Changes to a minibinder against an IalB protein

The target was an invasion associated locus B (IalB) protein from Kiloniellaceae, possibly a single domain of it: MTLMQKPAVKILAFALTATISLATGSALAEDSNKDLGEYKKWQAHSYVDAGAKVCNMWSEPTKHEEGGKQRGQIFAFITHRASSKRFHEVSFDMGYPLKSGSEVTVKIGSKTFKLFTQDSSAFAFKEDDKALVKAMRGGSTMIVTGESQRGTKTKDTYSLSGFTKAHNTISKACKAGKL

The starting design was a 66-residue minibinder: MRKLTKEEFIRLAREFVEKYDLPPRVLDRAIAEANTSDVDTGSFRQFRRDYRYAAGKLIAADDDDE

Computed backbone of the complex, before any changes:
């Protein structure tokens, strides 16, 4: 029954197939980036990284004021890390090195949140994540302000249109439950 | 600058995150960037520079080899 012990040709074919399959194993649908849809200005994705499922949504500002300086990528993120049971984490990429020790301010209607910073990124404090997401679900526009290392202030305007649908989508995909 | 596919940019970003033991969020950013913009070797160089302080400035030495 095990008739292929001696032919080296079968080993080469198996090794090539195994190599190709293993090399593209990270491209398996469940191990790769999965598009969950675009909801107005908000995009939703899920992916698996080293067995850990992540559901993420992001948007770019619809208007930004940079004081004449070049900026990198500017994003708002809501992230669920299902395997570690970390849900509704809010963060931003500001596209420039933030002033050390500074806070980024997020305003939605009458609500204001202060975020801590590292490098070019700003993060909601853990105790604020849910309240900030609730504000985003109920809001129309989000204003994000920050200060560069050189003291230049920026103001980024995000649309919250489609936020609730995107948030529902990633929350279902990662089984985040209700806020 | 040589164009990169979305998949190649994400693969390079994953290798970078693993090499410097960076927070998983850095990969989240790379996936967003690759799905939002055309990416190339210049985009990847800038992506690495955005996290140079998190990686303890080891990135500058590696950049000189590219």
């Amino acid at each position: 029954m095990t008739l292929m012990q001696k032919p080296a040709v079968k080993i080469l074919a198996f090794a090539l197939t195994a190599t190709i399959s293993l090399a593209t194993g990270s491209a398996l649908a469940e191990d790769s980036n999965k598009d969950l849809g675009e909801y107005k200005k908000w995009q939703a994705h899920s992916y698996v990284d080293a067995g850990a499922k992540v559901c993420n949504m992001w948007s770019e500002p619809t208007k930004h004021e940079e004081g004449g300086k070049q900026r990198g990528q500017i994003f708002a993120f809501i992230t669920h890390r299902a395997s570690s049971k970390r849900f509704h984490e809010v963060s931003f990429d500001m596209g420039y090195p933030l002033k050390s020790g500074s806070e980024v301010t997020v305003k939605i209607g009458s609500k204001t949140f202060k975020l801590f910073t590292q490098d070019s990124s700003a993060f909601a404090f853990k105790e604020d994540d849910k309240a900030l997401v609730k504000a985003m679900r109920g809001g129309s526009t989000m204003i994000v302000t920050g200060e560069s290392q050189r003291g230049t202030k920026t103001k980024d305007t995000y649309s919250l249109s489609g936020f609730t649908k995107a948030h529902n989508t990633i929350s279902k995909a990662c089984k985040a439950g209700k806020l | 600058m040589r164009k990169l596919t979305k998949e190649e940019f994400i693969r390079l970003a994953r290798e970078f995150v693993e090499k410097y033991d960076l927070p998983p969020r850095v990969l989240d950013r790379a996936i967003a960037e690759a799905n939002t913009s055309d990416v190339d070797t210049g985009s990847f160089r800038q992506f690495r520079r955005d996290y140079r302080y998190a990686a303890g400035k080891l990135i500058a030495a590696d950049d000189d080899d590219e």

The site lay mostly on target strands, where aromatic Tyr47, Trp58, Phe75, Phe77 and Phe123 sat among charged Asp49, Glu60, Arg81 and Asp93. The binder met it mainly with its second helix. All structures and binding effects here were computed, and however plausible, none was measured. Each candidate was built on the current lead, initially the starting design, and compared with it.

The first candidate changed binder Arg14 to Asn, Asp28 to Val, Arg29 to Ile and Ala32 to Trp. It was predicted to bind far worse, with no reliable placement on the target. The first three changes removed salt bridges to target Asp49, Arg81 and Asp93, respectively. The fourth put a bulky ring where a methyl group had met target Trp58, Phe75 and Phe77.

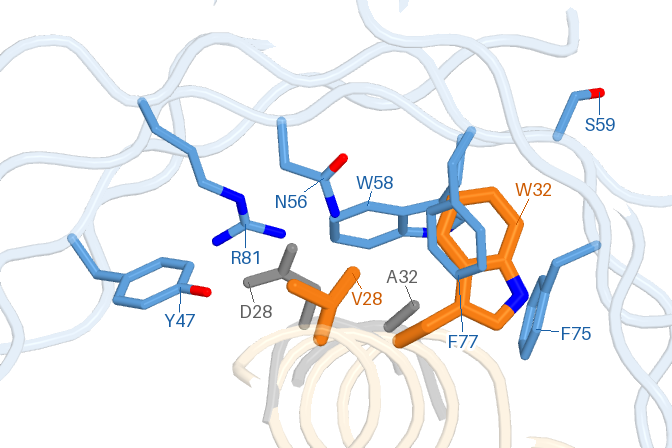
Ala32 to Trp and Asp28 to Val, laid onto the earlier pose near target Tyr47, Trp58 and Arg81, with old side chains gray, new ones orange and target residues blue. Only one of the repeated predictions is pictured each time, with dashes for its possible hydrogen bonds; only those that persist from model to model count as bonds in the text.

With Asp28 to Asn and Asn35 to Ser, predicted affinity fell sharply and the pose became uncertain. Binder Asp28 had hydrogen-bonded to target Tyr47 and paired with Arg81, and Asn keeps that shape without the charge. Ser may also have been too short to replace Asn35 against target His45 and Trp58.

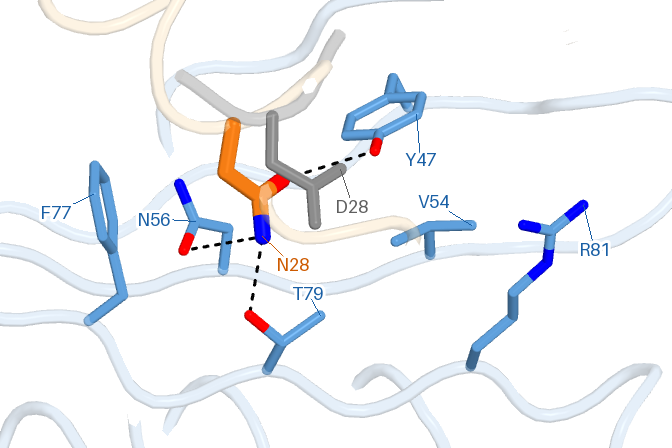
Asp28 to Asn, with target Tyr47, Phe77 and Arg81.

Combining Ala32 to Val, Ser37 to Asp, Asp50 to Asn and Tyr51 to Phe gave a much poorer predicted binder, without a dependable pose. Of these binder positions, only Ala32 had made substantial contact. Branched Val, which also favors helices less, may have sat awkwardly against the target's aromatic rings.

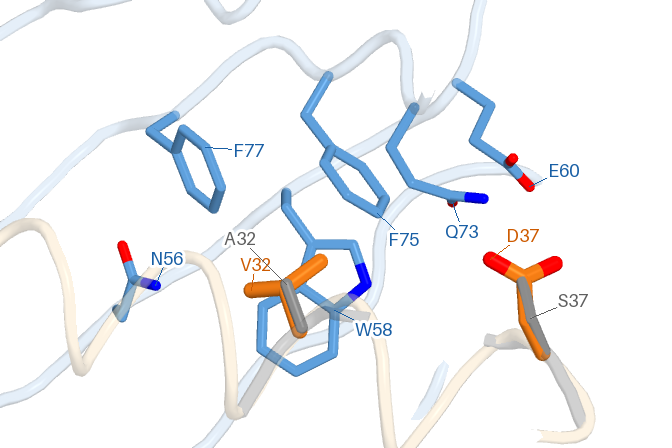
Ala32 to Val and Ser37 to Asp, laid onto the earlier pose near target Trp58, Glu60 and Phe75.

Asp28 to Phe, Glu33 to Trp, Asn35 to His and Thr36 to Met were together predicted to be very harmful, and no clear binding arrangement emerged. All enlarged side chains on the contact helix. They also removed the groups that bonded binder Asp28 to target Tyr47 and Arg81, and binder Thr36 to target Trp58.

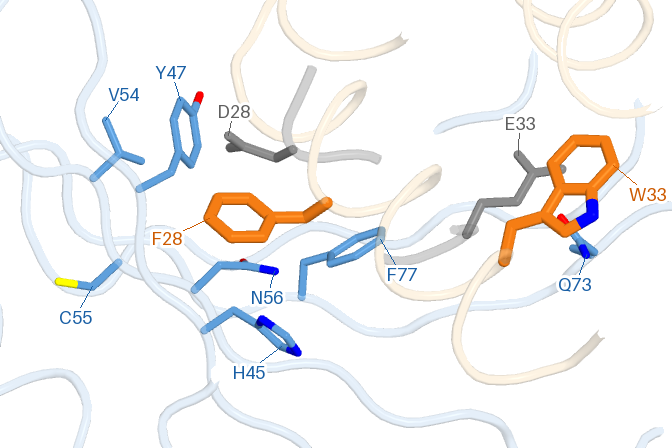
Asp28 to Phe and Glu33 to Trp, with target Tyr47, Asn56 and Gln73.

After Ala32 to Val and Ser37 to Met, predicted binding was greatly reduced and the binder's position was unresolved. Ser37, in the loop after the second helix, had only grazed target Gln73. Val32 at the center of the interface seemed the likelier cause, though it was not tested alone.

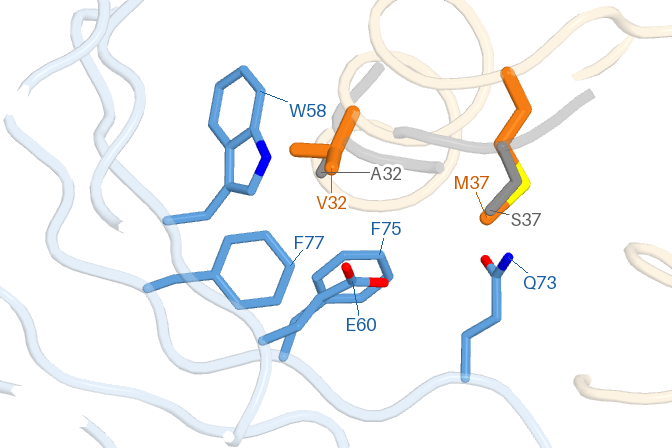
Ala32 to Val and Ser37 to Met, with target Trp58, Gln73 and Phe75.

A candidate with Asp28 to Glu and Ala32 to Gly was predicted to bind far worse and found no convincing pose. Glu kept the charge that had paired with target Arg81 but extended its reach. Gly removed the methyl group facing the target's rings and tends to loosen helices. Keeping the charge and cutting bulk was evidently not enough.

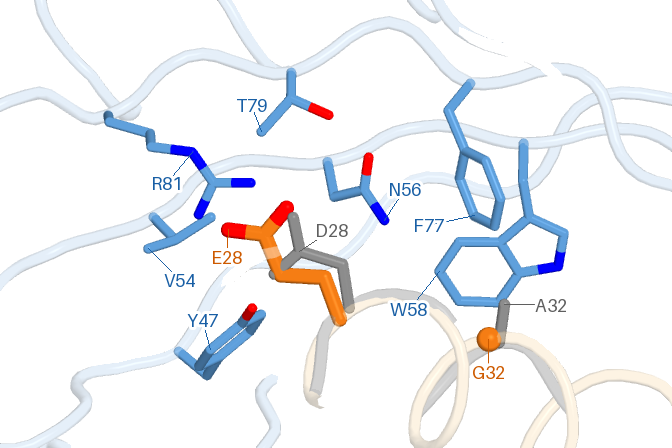
Asp28 to Glu and Ala32 to Gly, laid onto the earlier pose near target Tyr47, Trp58 and Arg81.

Changing Asn35 to Asp and Asp50 to Glu made predicted affinity fall steeply, leaving no trustworthy pose. Binder Asp50, on the third helix, had only brushed target Asp119 and Ser120. Asn35 had rested on target His45 and Trp58, where a negative charge may have been costly to shield from water.

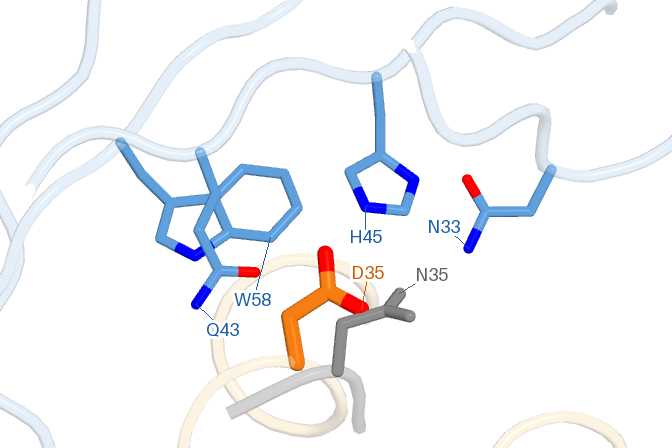
Asn35 to Asp, laid onto the earlier pose near target His45 and Trp58.

Arg29 to Leu, Thr36 to Ile, Asp50 to Glu and Ala54 to Leu produced a far poorer predicted binder, in a shifted pose. Binder Leu29 touched target Phe77 and Asp93 but could form no salt bridge. Ile36 still met target Glu60 and Phe75 but lacked the hydroxyl that had bonded to Trp58. Glu50 and Leu54 contributed little contact, and binder Arg25 came away from target Phe77 and Ser91. Nonpolar contact apparently did not repay the lost polar bonds.

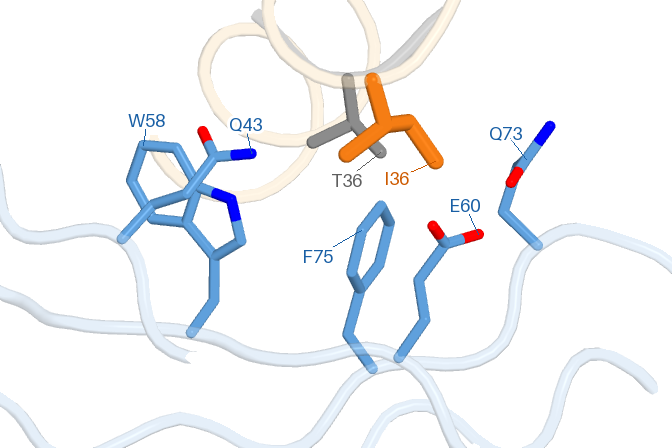
Thr36 to Ile, with target Trp58, Glu60 and Phe75.

With Pro24 to Gln and Asn35 to Gln, predicted binding was severely reduced, and the binder could not be placed with confidence. Pro24 had lightly touched target Tyr47 and Arg81, and its rigid ring may have helped start the second helix. Gln35 lengthened the amide beside target Trp58. The old contacts did not explain so large a loss.

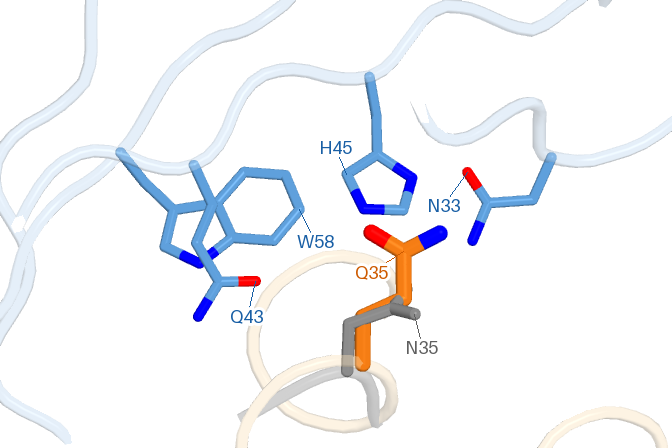
Asn35 to Gln, laid onto the earlier pose near target His45 and Trp58.

The pair Arg29 to His and Asn35 to Ala was predicted to be strongly harmful, with the pose left in doubt. Shorter and mostly neutral, His was unlikely to reproduce binder Arg29's salt bridge to target Asp93. Ala35 offered less surface to target His45 and Trp58.

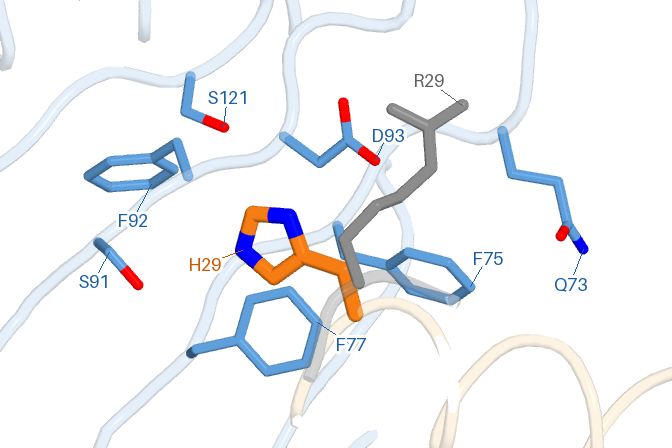
Arg29 to His, with target Gln73, Phe75 and Asp93.

A candidate carrying Arg25 to Tyr and Ser37 to Arg was predicted to bind better and became the current lead. Binder Arg25 had hydrogen-bonded to target Ser91, Ser121 and the Phe92 backbone, paired with Asp93 and lain against Phe77 and Phe123. Tyr25 kept only the Phe123 contact. Arg37, however, formed a salt bridge with target Glu60 and both packed against and hydrogen-bonded to Gln73. That new anchor plausibly drove the gain, although the two changes were not separated.

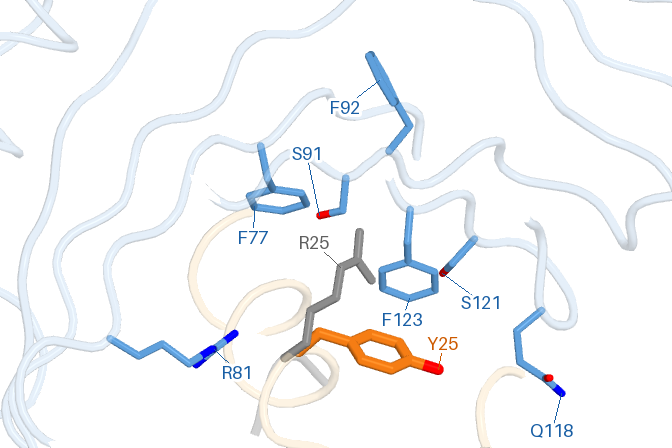
Arg25 to Tyr, with target Phe77, Ser91 and Phe123.

On this lead, Lys6 to Leu, Arg29 to Phe, Glu33 to Asn and Arg37 to Lys made predicted affinity fall a long way, and no pose was well supported. Binder Lys6 had made no lasting contact, while Glu33 had leaned on target Gln73. Phe29 could not pair with target Asp93, and Lys37, though still positive, lacked the broad guanidinium group that Arg had offered Glu60 and Gln73.

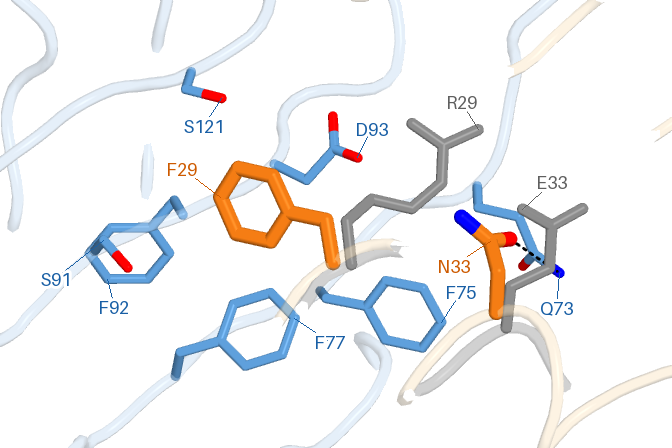
Arg29 to Phe and Glu33 to Asn, with target Gln73, Phe75 and Asp93.

With Glu33 to Gln, Asn35 to His, Tyr51 to Phe and Ala55 to Gly, predicted binding was improved, and this became the current lead. Binder Gln33 stayed against target Gln73, and dropping its charge may have suited a region near target Glu60. His35 set a ring against target Trp58 but no longer met His45. Phe51 only skimmed target Asp93, and Gly55 made no regular contact. Binder Ile31 gained contact with Trp58, while Thr36 and Arg37 lost their hydrogen bonds to target Trp58 and Gln73, respectively. No single change could be credited, but His35, earlier part of a poor combination, was clearly tolerated here.

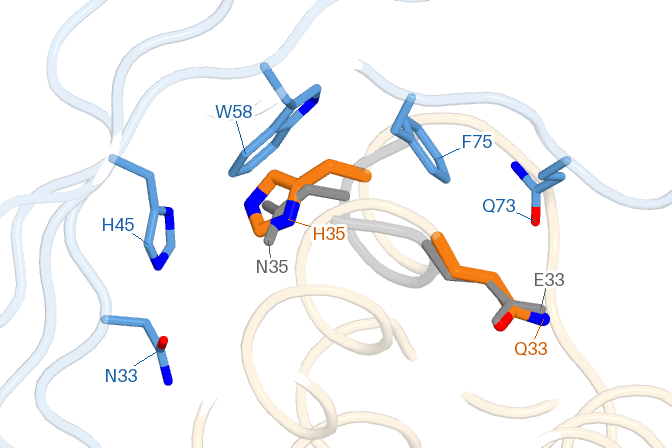
Asn35 to His and Glu33 to Gln, with target His45, Trp58 and Gln73.

Asp28 to Leu with Ala32 to Leu was predicted to bind far worse, and the binder had no settled position. Leu28 approached Asp in size but could bond to neither target Tyr47 nor Arg81. Leu32 added bulk where the helix lay close to the target's rings.

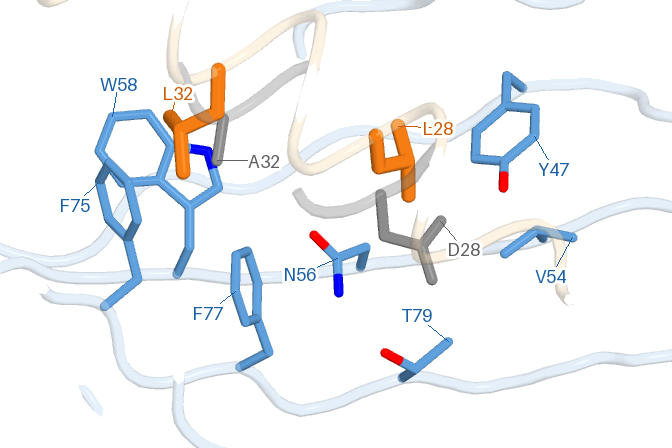
Asp28 to Leu and Ala32 to Leu, with target Tyr47, Trp58 and Phe77.

Ala32 to Tyr and His35 to Ile gave a poorer predicted binder. Tyr32 kept the contacts with target Trp58, Phe75 and Phe77, reached Gln73 and hydrogen-bonded to Glu60, while Ile35 met His45 and Trp58. But binder Ile31 lost both of those last two partners. A large residue could therefore fit at position 32, perhaps at the expense of neighboring packing.

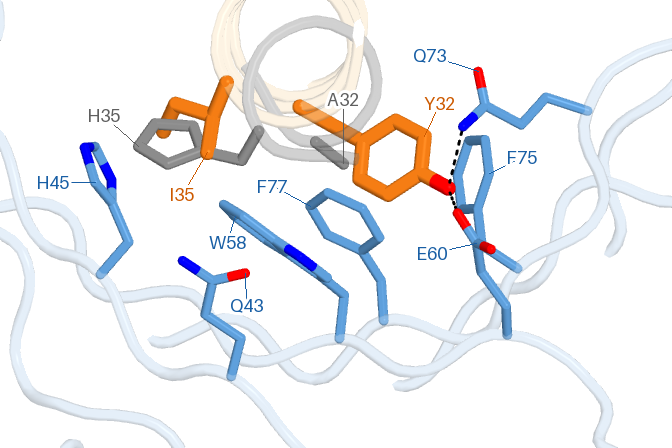
Ala32 to Tyr and His35 to Ile, with target His45, Trp58 and Glu60.

After Leu27 to Met and Phe51 to Lys, predicted binding was essentially unchanged, and the lead was kept. Binder Lys51 gained a salt bridge to target Asp93 and a hydrogen bond to Ser120, whereas Met27 largely gave up Leu's contact with target Tyr47. The effects may have cancelled, or both may have been small.

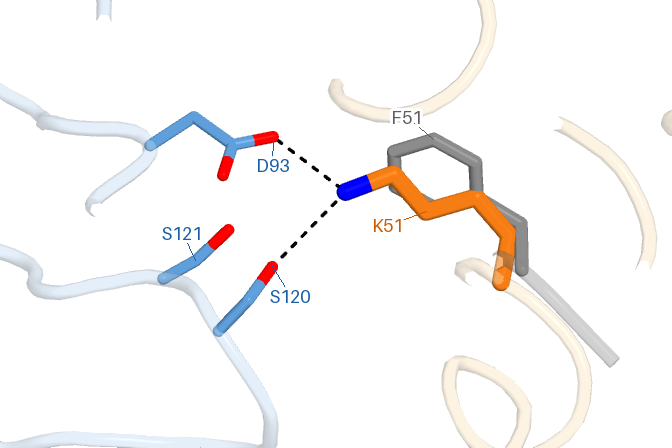
Phe51 to Lys, with target Asp93, Ser120 and Ser121.

Pro24 to Tyr and Arg29 to Ala were jointly predicted to be very harmful. Binder Tyr24 stayed on target Arg81, reached Arg86 and hydrogen-bonded to Glu89. Ala29, though, scarcely reached target Phe75, Phe77 or Asp93, and binder Thr36 lost a hydrogen bond it had been making to target Gln73. Gains at the edge seemingly could not replace the Asp93 salt bridge.

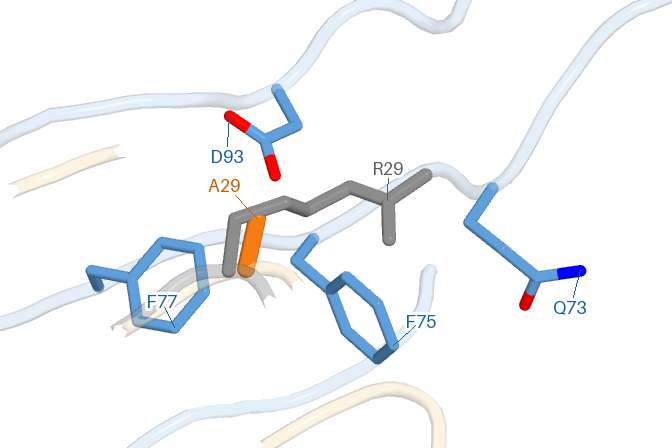
Arg29 to Ala, with target Phe75, Phe77 and Asp93.

With Ile10 to Phe and Ala32 to Leu, predicted affinity fell greatly and the pose moved. Phe10, on the binder's first helix, reached target Tyr47, and Leu32 met the same rings as Ala had. Despite some new contacts elsewhere, binder Arg29, Gln33 and Thr36 lost their packing with target Phe75, Gln73 and Glu60, respectively. Either larger side chain may have nudged the contact helix out of place.

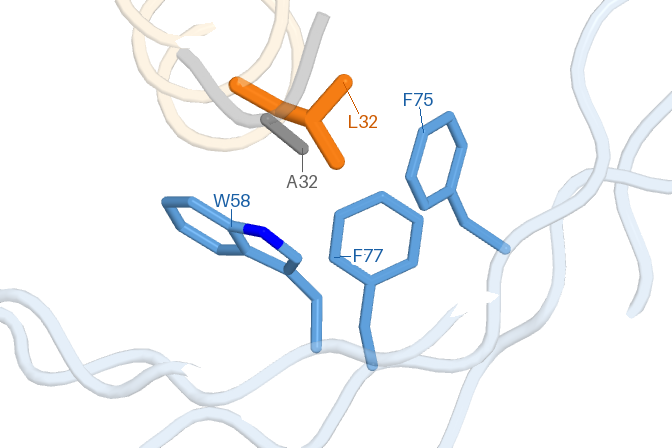
Ala32 to Leu, with target Trp58, Phe75 and Phe77.

The best design overall carried Arg25 to Tyr, Glu33 to Gln, Asn35 to His, Ser37 to Arg, Tyr51 to Phe and Ala55 to Gly. It was predicted to bind far better than the start, with a confidently modelled interface: MRKLTKEEFIRLAREFVEKYDLPPYVLDRAIAQAHTRDVDTGSFRQFRRDFRYAGGKLIAADDDDE

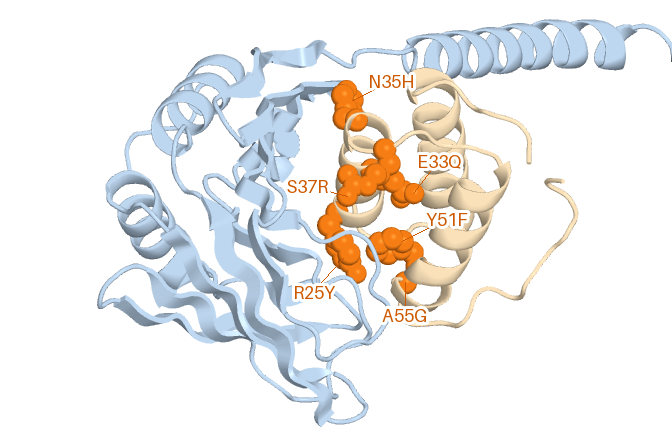
The final complex, with the target pale blue, the binder pale orange and side chains that differ from the start as orange spheres.

Against this target, the predictions favor a helix lying on the aromatic strand surface, held by complementary charges. They favor a short acid, Asp28, facing target Tyr47 and Arg81, with Arg29 reaching target Asp93 and Arg37 reaching target Glu60. Between these, small Ala32 suits target Trp58, Phe75 and Phe77, and nonpolar Ile31 covers His45, Tyr47 and Trp58. Around that core, binder Pro24 meets target Arg81, Tyr25 meets Phe123, Leu27 meets Tyr47, neutral Gln33 meets Gln73 and the His35 ring meets Trp58. Binder Thr36 packs against target Glu60 and Phe75 and hydrogen-bonds to Gln73.

The predictions argue against replacing binder Asp28, Arg29 or Ala32, since every candidate that did so was predicted to bind worse, although always with other changes present. They also discourage trading these charge pairs for hydrophobic bulk, or adding contacts that disturb the seating of the helix.